The target here is an RNA polymerase sigma factor 70 region 4 type 2 domain-containing protein from Holdemanella, and the sequence shown may be one domain of it. Sigma factors guide bacterial RNA polymerase to promoters. The binder is a nanobody, a single antibody domain that usually grips its target through three loops, CDR1, CDR2 and CDR3.

Target sequence: MIMRIIVLAKLKTTNLIKEVVYINKANRLKEVRPNDALILIKSVGLRKKYEQVLIMRYVYDMSCTEIADALHMEAQTIRNRVCKARKMFDKYVSNL

Starting design: QVQLVESGGGLVQAGGSLRLSCAASGFTDRILKMGWYRQAPGKEREFVAAIISVGGDTYYADSVKGRFTISRDNAKNTVYLQMNSLKPEDTAVYYCAVERARRRDSSEPHLYWGQGTQVTVSS

Computed backbone of the complex, before any changes:
Amino acid sequence: MIMRIIVLAKLKTTNLIKEVVYINKANRLKEVRPNDALILIKSVGLRKKYEQVLIMRYVYDMSCTEIADALHMEAQTIRNRVCKARKMFDKYVSNL
Amino acid sequence: QVQLVESGGGLVQAGGSLRLSCAASGFTDRILKMGWYRQAPGKEREFVAAIISVGGDTYYADSVKGRFTISRDNAKNTVYLQMNSLKPEDTAVYYCAVERARRRDSSEPHLYWGQGTQVTVSS
Repeated sequence: MIMRIIVLAKLKTTNLIKEVVYINKANRLKEVRPNDALILIKSVGLRKKYEQVLIMRYVYDMSCTEIADALHMEAQTIRNRVCKARKMFDKYVSNL
Repeated sequence: QVQLVESGGGLVQAGGSLRLSCAASGFTDRILKMGWYRQAPGKEREFVAAIISVGGDTYYADSVKGRFTISRDNAKNTVYLQMNSLKPEDTAVYYCAVERARRRDSSEPHLYWGQGTQVTVSS
């Protein structure tokens, strides 16, 4: 409850309230400005490895193969990580 | 315009330490990696260390693991290489490198190099 209030206050300060109401799934992050997507992704409070891949995927507009190459990992590992990170993001935005 | 300004090279005694710096300017977004390569006379340029901008993951060549540490100033596009326990084999020109994430339908360069800084380790 207190954490949600703090998060909403931060989003309001950055004028992202409209974006939060519109975005109900991670896939819609590509429909907003990169800086706004970054602020929203960081507001979720994911573990670093999940936040990292969402930023690379949706703010840097990288494919899972490109992310895998950049991180020296297998593409399937990155696809799985992105899938998990998306589910966490979707749960977060559905509870706003 | 993109600029990479290296500093911190010089002559040092074996077993000593140096800290290299590379300030990147003119980049507006999407810096993916910053890092260091080196080239000794008569040899090919080789990877030394890199740091990923998002998340801060670090990577090292086997020959420098445990001796070199790469780091980045979170507020700036500046990368550092702390070189400890230096050996004569570390003598080389050290090049800063910056990799940008590619943009779709862009001919913009993906990889940028500094002019290099000389590191000489005497025995």

Residues are numbered sequentially along each chain shown, not by an antibody scheme. The structures and the binding outcomes alike are computed from models of the two proteins together; nothing is measured.

How does the starting design sit? In its model, all three loops meet a surface made from target helices and the short loop at D61 and M62. In CDR1, the side chain of R30 hydrogen-bonds to the backbone of target Y60 and lies against that residue, I31 uses its own backbone to hydrogen-bond with Y60, and L32 touches target M62 and A70. In CDR2, I52 meets target L71, while V54 nestles among Q52, I55, M56 and Y60 and adds a backbone hydrogen bond to Q52. D57 hydrogen-bonds to Q52 as well, and Y59 reaches L71 and H72, with a side-chain hydrogen bond to the backbone of L71. In CDR3, A101 sits against Y60 and M62, and R104 forms a salt bridge with D61. Each question below makes changes to the best design so far, which at the outset is this one.

Two changes go in together: I31G in CDR1 and G55S in CDR2. What happens to binding?

Prediction: Computed binding goes down sharply, and the starting design stays the best so far. Before the changes, I31 makes its backbone hydrogen bond to target Y60, and G55 only grazes target Q52. Afterward the model no longer places either residue reliably. Glycine makes a backbone more flexible, which may unsettle the bond at position 31, but the pair is tested together and neither change can be singled out.

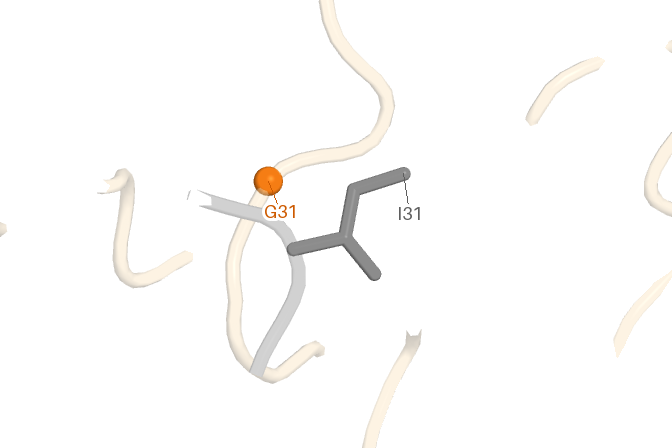
Close-up of the change I31G, with the old side chain in gray and the new one in orange; no target residue, which would be blue, is close enough to be drawn. These views use one predicted model apiece and draw its polar contacts as dashes; the description keeps to bonds found in a majority of the models.

Now L32I in CDR1 is combined with S53D and G55K in CDR2. Does the design gain or lose?

Prediction: The trio is expected to hurt binding badly, so none of it is kept. L32 starts out against target M62 and A70, while S53 and G55 have only slight contact with Y60 and Q52. The changed design has no dependable placement on the target. Isoleucine is as nonpolar as leucine but branches differently, so shape could matter at position 32; the new charges at 53 and 55 are equally open to suspicion.

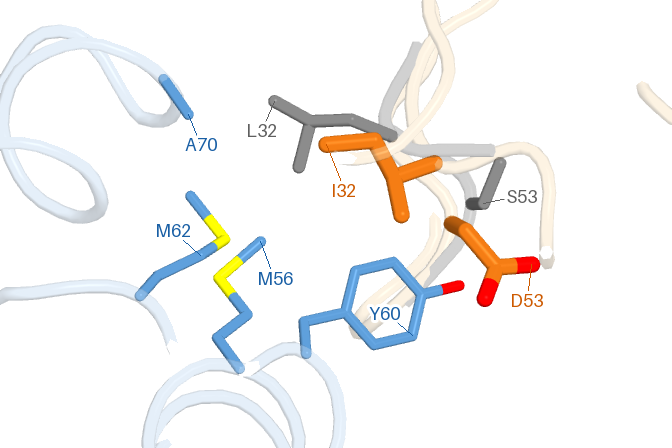
Close-up of L32I and S53D, the variant laid onto the earlier design's pose, with target M56, Y60, M62 and A70.

In CDR3, R104Y replaces a positively charged side chain with an aromatic one. What does that do?

Prediction: Predicted affinity is lower, and R104 remains. The arginine forms a salt bridge with target D61, whereas the tyrosine finds no lasting partner on the target. The likely reason is charge, since tyrosine has no positive charge to offer an aspartate. The effect also spreads: R30 of the binder gives up its hydrogen bond to the backbone of target Y60 and makes one to target N35 instead.

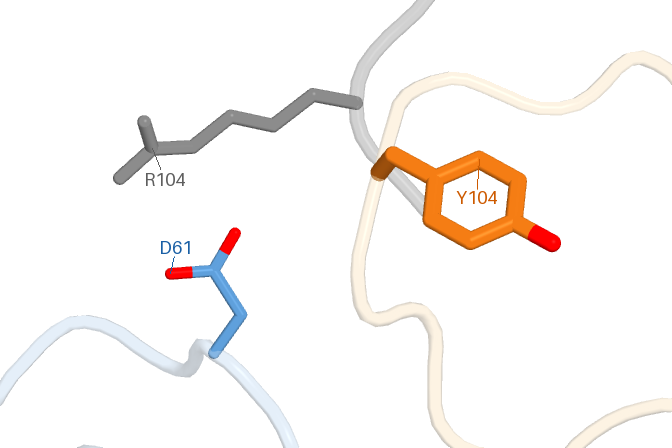
Close-up of R104Y, with target D61.

What if the side chain at position 30 of CDR1 is removed altogether, with R30G?

Prediction: This change is predicted to destabilize the complex by a wide margin, and it is dropped. R30 both hydrogen-bonds to the backbone of target Y60 and rests against that residue. With glycine there, the model offers no trustworthy arrangement of the two proteins. Glycine has no side chain to cover Y60, which probably explains much of the loss.

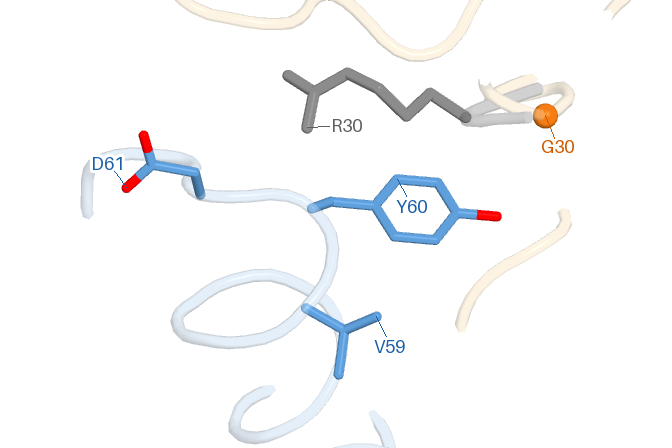
Close-up of R30G, the variant laid onto the earlier design's pose, with target V59, Y60 and D61.

A101M puts a longer, still nonpolar side chain in CDR3. Is bigger better here?

Prediction: It is expected to reduce affinity, so the alanine stays. A101 is a small residue lying against target Y60 and M62. Methionine could in principle cover more surface, yet its position in the model is not reliable. Perhaps the space beside Y60 is too tight for the added length, though the contacts alone cannot confirm that.

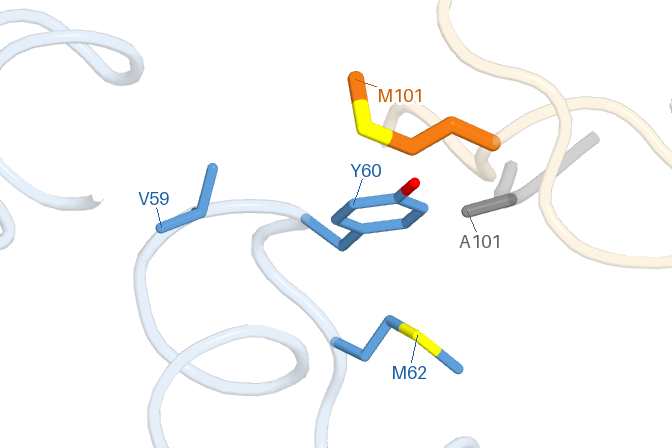
Close-up of A101M, with target V59, Y60 and M62.

V54I in CDR2 is about as mild as a change can be, adding a single carbon. Does it matter?

Prediction: Computed binding goes down, and V54 is retained. The contacts give no explanation. Isoleucine keeps the backbone hydrogen bond to target Q52 and touches the same neighbors as valine did: Q52, I55, M56 and Y60. A slightly poorer fit for the larger side chain is possible, but nothing in the contacts shows it.

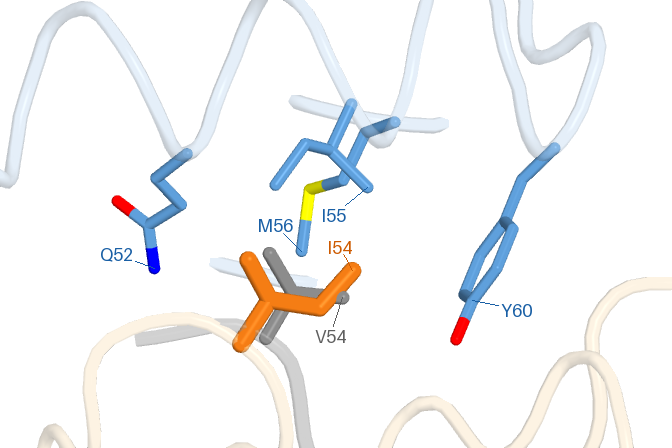
Close-up of V54I, with target Q52, I55, M56 and Y60.

K33R, in CDR1, exchanges one positively charged residue for another. Which way does the design move?

Prediction: Hardly at all; the change is expected to leave affinity about where it was, and the best design so far keeps its lysine. K33 has only fleeting contact with target A70 and H72, and the arginine has no stable contact with the target. With the charge conserved and so little contact at stake, a flat result is unsurprising.

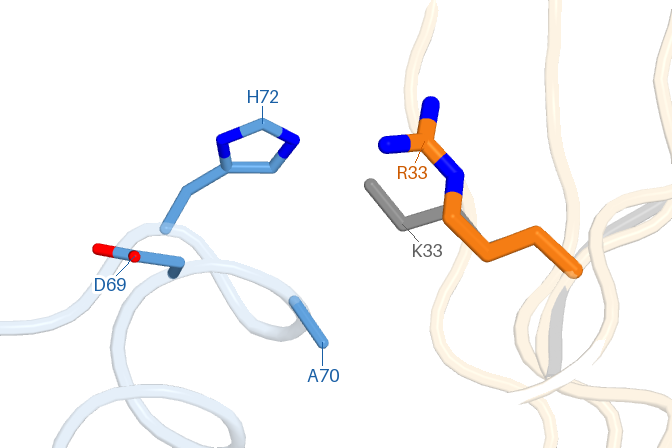
Close-up of K33R, with target D69, A70 and H72.

Two CDR2 changes are now paired, V54H and Y59V. What is the result?

Prediction: Predicted affinity is much lower, and both changes are set aside. V54 supplies the backbone hydrogen bond to target Q52 and sits among Q52, I55, M56 and Y60. Y59 touches target L71 and H72 and hydrogen-bonds to the backbone of L71. Neither replacement is placed with any certainty. Valine has neither the ring nor the hydroxyl of tyrosine, a plausible cost at 59, but the histidine may be just as much to blame.

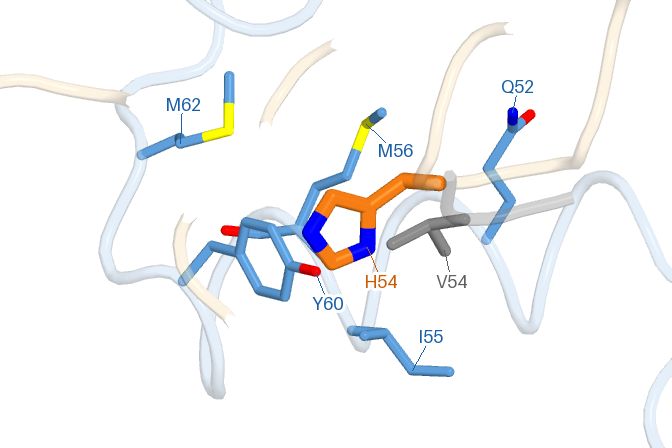
Close-up of V54H, the variant laid onto the earlier design's pose, with target Q52, I55, M56, Y60 and M62.

Three neighbors in CDR2 change at once: I52P, S53W and V54T. How does the design fare?

Prediction: The combination is predicted to destabilize the complex severely, and the best design so far is unchanged. I52 meets target L71, S53 just brushes target Y60, and V54 holds its place among Q52, I55, M56 and Y60. None of the replacements settles into a dependable position. Proline restricts the backbone, which could disturb the whole loop, yet the result does not separate it from the tryptophan or the threonine.

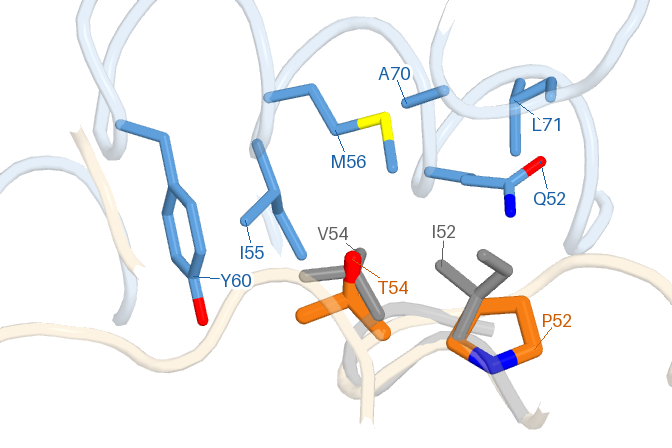
Close-up of V54T and I52P, the variant laid onto the earlier design's pose, with target Q52, I55, M56, Y60, A70 and L71.

R30F in CDR1 comes together with D57N in CDR2. Both remove a charge. Help or harm?

Prediction: The pair is expected to help, and this becomes the best design so far, carrying F30 and N57. The arginine's hydrogen bond to the backbone of target Y60 is gone, but F30 now lies across P34, N35, L38, V59 and Y60 of the target. N57 hydrogen-bonds to target Q52, just as D57 did. A broad aromatic side chain suits this largely nonpolar patch, which may account for the gain, although the two changes are not tested apart.

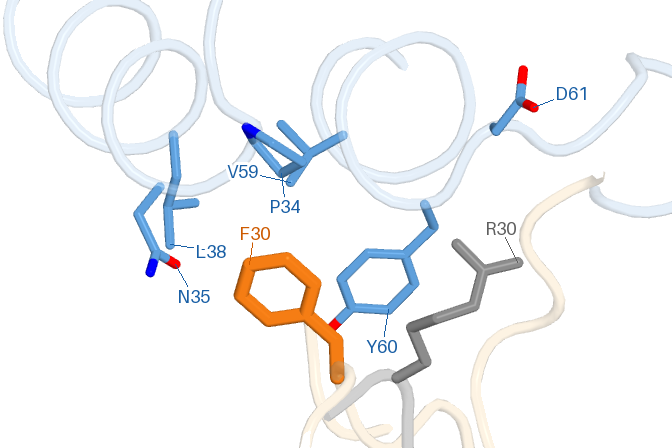
Close-up of R30F, with target P34, N35, L38, V59, Y60 and D61.

With F30 in place, F30V keeps the position nonpolar but shrinks it. Is nonpolar character enough?

Prediction: Apparently not: computed binding goes down by a large amount, and F30 stays. The phenylalanine's contacts with target P34, N35, L38, V59 and Y60 give way to a model with no settled position for the valine. Valine is smaller and has no aromatic ring, so it probably cannot cover the same patch.

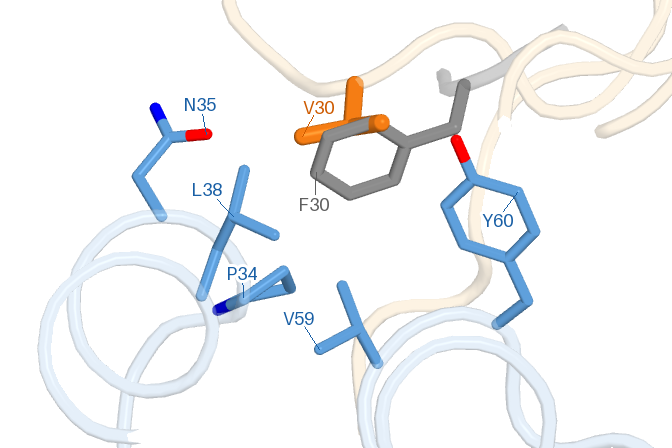
Close-up of F30V, with target P34, N35, L38, V59 and Y60.

N57S, in CDR2, trades one polar, uncharged side chain for a shorter one. What follows?

Prediction: This single change is expected to hurt binding heavily, and N57 is kept. The asparagine hydrogen-bonds to target Q52; with serine, the model cannot place the residue reliably. Serine is also able to hydrogen-bond, so the likelier trouble is its length, which may leave it short of Q52.

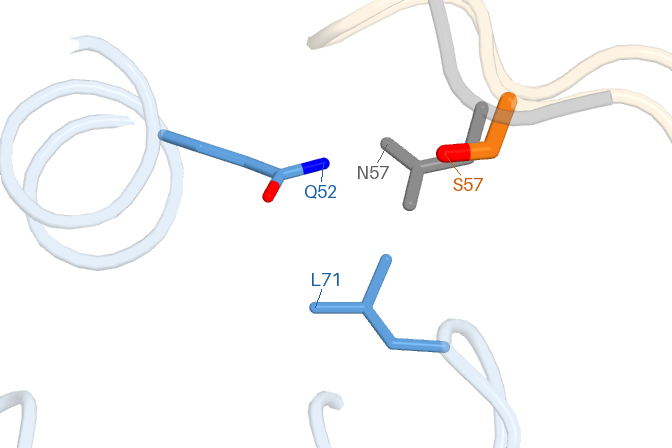
Close-up of N57S, with target Q52 and L71.

S53H puts a larger, ring-bearing side chain in CDR2. Does the design improve?

Prediction: Yes, the change is expected to enhance affinity, and H53 joins the best design so far. The contacts do not say why. The serine had only a light touch on target Y60, and the histidine has much the same. The gain is best taken as a computed result without a visible cause.

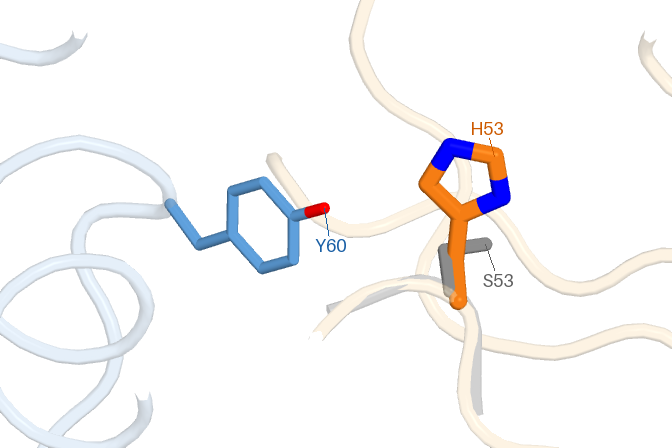
Close-up of S53H, with target Y60.

L32A in CDR1 is joined by Y59F in CDR2. The first trims a side chain; the second removes a hydroxyl. What happens?

Prediction: Predicted affinity is far lower, and neither change is carried forward. In the best design so far, L32 lies against target Y60 and M62, while Y59 touches L71 and H72 and hydrogen-bonds to the backbone of L71. Both residues lose any dependable placement. Alanine has much less nonpolar surface than leucine, and phenylalanine cannot make tyrosine's hydroxyl bond, so either could be responsible.

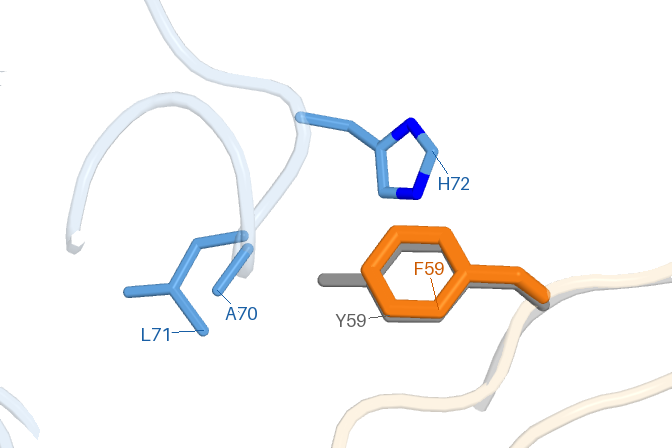
Close-up of Y59F, the variant laid onto the earlier design's pose, with target A70, L71 and H72.

Two CDR1 changes, F30I and L32Y, put an aliphatic side chain where an aromatic one was, and the reverse. Does the exchange work?

Prediction: It is predicted to destabilize the complex strongly, so F30 and L32 both remain. F30 now rests on target P34, V59 and Y60, and L32 on Y60 and M62. After the changes, neither contact can be relied on. Isoleucine has no ring to spread over the patch beneath position 30, which agrees with the valine result there, but the tyrosine at 32 may contribute as well.

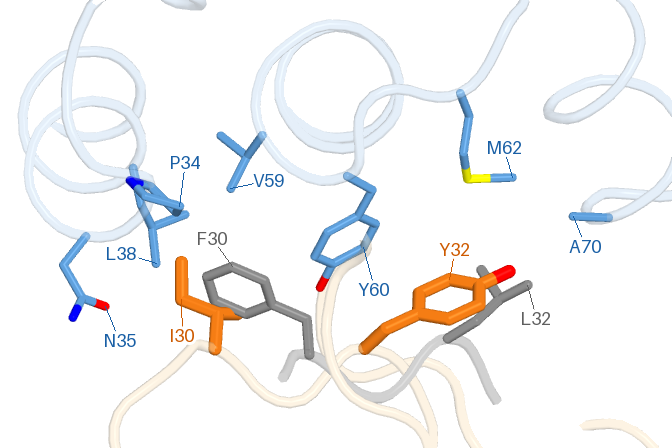
Close-up of F30I and L32Y, with target P34, N35, L38, V59, Y60, M62 and A70.

Next come F30V and L32T in CDR1 with G55S in CDR2. Where does this leave the design?

Prediction: Well behind the best design so far, because computed binding goes down steeply. The contacts of F30 with target P34, V59 and Y60, and of L32 with Y60 and M62, are no longer dependable, nor is the faint touch of G55 on Q52. F30V was already harmful alone in a closely related design, so it is probably part of the cause; how much the threonine and serine add is unknown.

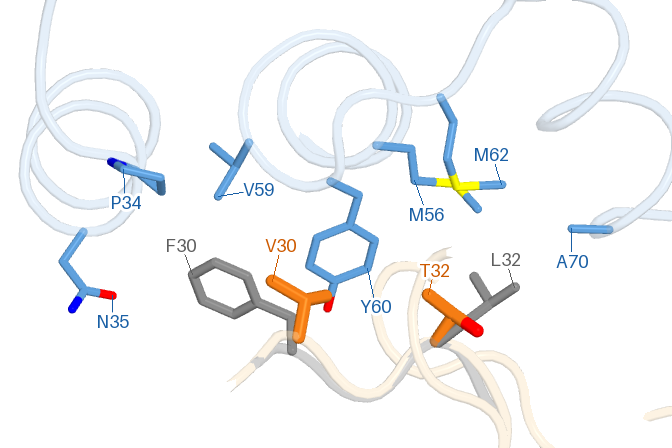
Close-up of F30V and L32T, the variant laid onto the earlier design's pose, with target P34, N35, M56, V59, Y60, M62 and A70.

I31K in CDR1 is combined with Y59P in CDR2. What is the outcome?

Prediction: The pair is expected to reduce affinity greatly, and both original residues stay. I31 gives a backbone hydrogen bond to target Y60, and Y59 holds L71 and H72 while bonding to the backbone of L71. The model keeps neither with any assurance. Proline has no aromatic ring to lay against L71 and H72, a likely handicap, though the lysine could matter too.

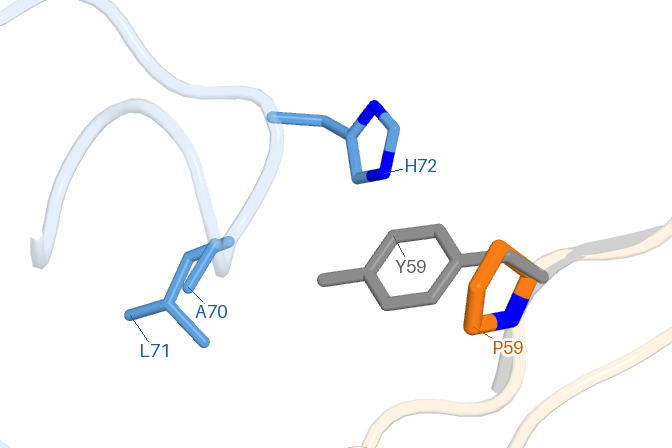
Close-up of Y59P, the variant laid onto the earlier design's pose, with target A70, L71 and H72.

Three CDR2 changes arrive together: I52V, H53V and Y59F. Do they help?

Prediction: Together they are predicted to stabilize the complex, and all three enter the best design so far. V52 still meets target L71, V53 still only skims Y60, and F59 keeps its contact with L71 and H72 while losing the hydrogen bond to the backbone of L71. Meanwhile K33, itself unchanged, gains a side-chain hydrogen bond to the backbone of target A70 and rests against that residue. This new contact may make up for the lost one, but the three changes cannot be ranked. F59 is at least tolerated here, which makes L32A the stronger suspect in the earlier pairing with Y59F.

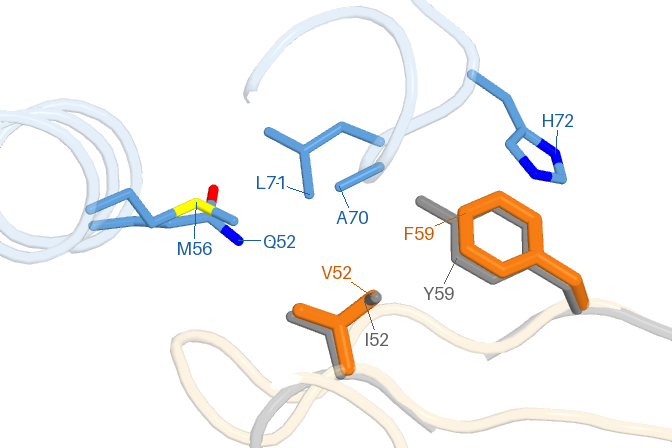
Close-up of Y59F and I52V, with target Q52, M56, A70, L71 and H72.

This last design is the best overall, and its predicted affinity is much higher than that of the starting design. It differs by R30F, I52V, S53V, D57N and Y59F.

Final design: QVQLVESGGGLVQAGGSLRLSCAASGFTDFILKMGWYRQAPGKEREFVAAIVVVGGNTFYADSVKGRFTISRDNAKNTVYLQMNSLKPEDTAVYYCAVERARRRDSSEPHLYWGQGTQVTVSS

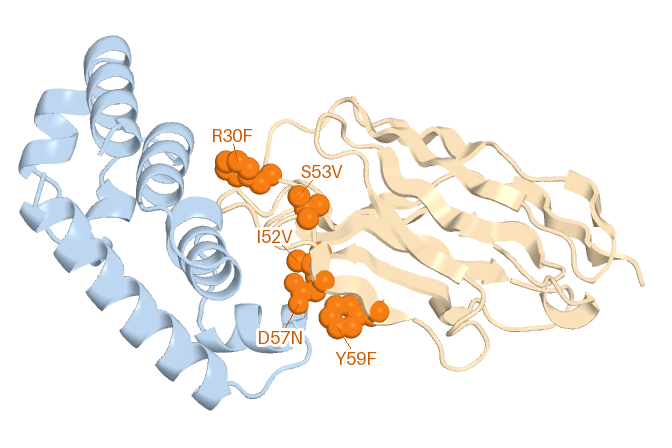
The whole final complex, with the target in pale blue, the binder in pale orange, and the side chains that differ from the starting design as orange spheres.

What, then, does this target want from a binder? The predictions favor a mostly nonpolar surface centered on target Y60, held in place by a few well-placed polar contacts.

At position 30, they favor a large aromatic side chain over P34, V59 and Y60. Phenylalanine arrives in a favorable pair, and glycine and valine each fail alone, so small side chains are best avoided. Position 32 appears to want leucine against Y60 and M62; isoleucine, alanine, tyrosine and threonine all appear in losing designs, but always with other changes. Isoleucine at 31 is also worth keeping, with the same doubt, for its backbone bond to Y60.

In CDR2, valine at 54 is the safest choice, since even isoleucine costs affinity. Position 57 calls for a side chain that reaches Q52: aspartate and asparagine both do, while serine is strongly disfavored. Position 59 seems to need an aromatic ring against L71 and H72, and phenylalanine can serve as well as tyrosine in the right company. At 52, isoleucine and valine both meet L71. Position 53 is more permissive: histidine helps alone and valine succeeds in company, for reasons the contacts leave open. Glycine at 55 has no proven replacement.

In CDR3, the predictions favor a positive charge at 104 to pair with D61, and a small residue at 101 beside Y60, where methionine is unfavorable. Lysine at 33 can be exchanged for arginine at little cost in the starting design, but in the final one it bonds to the backbone of A70, so it now deserves more care.

One caution applies throughout: similar contacts do not guarantee similar predicted affinity, as V54I and S53H both show. Whether any of these designs truly binds remains unknown.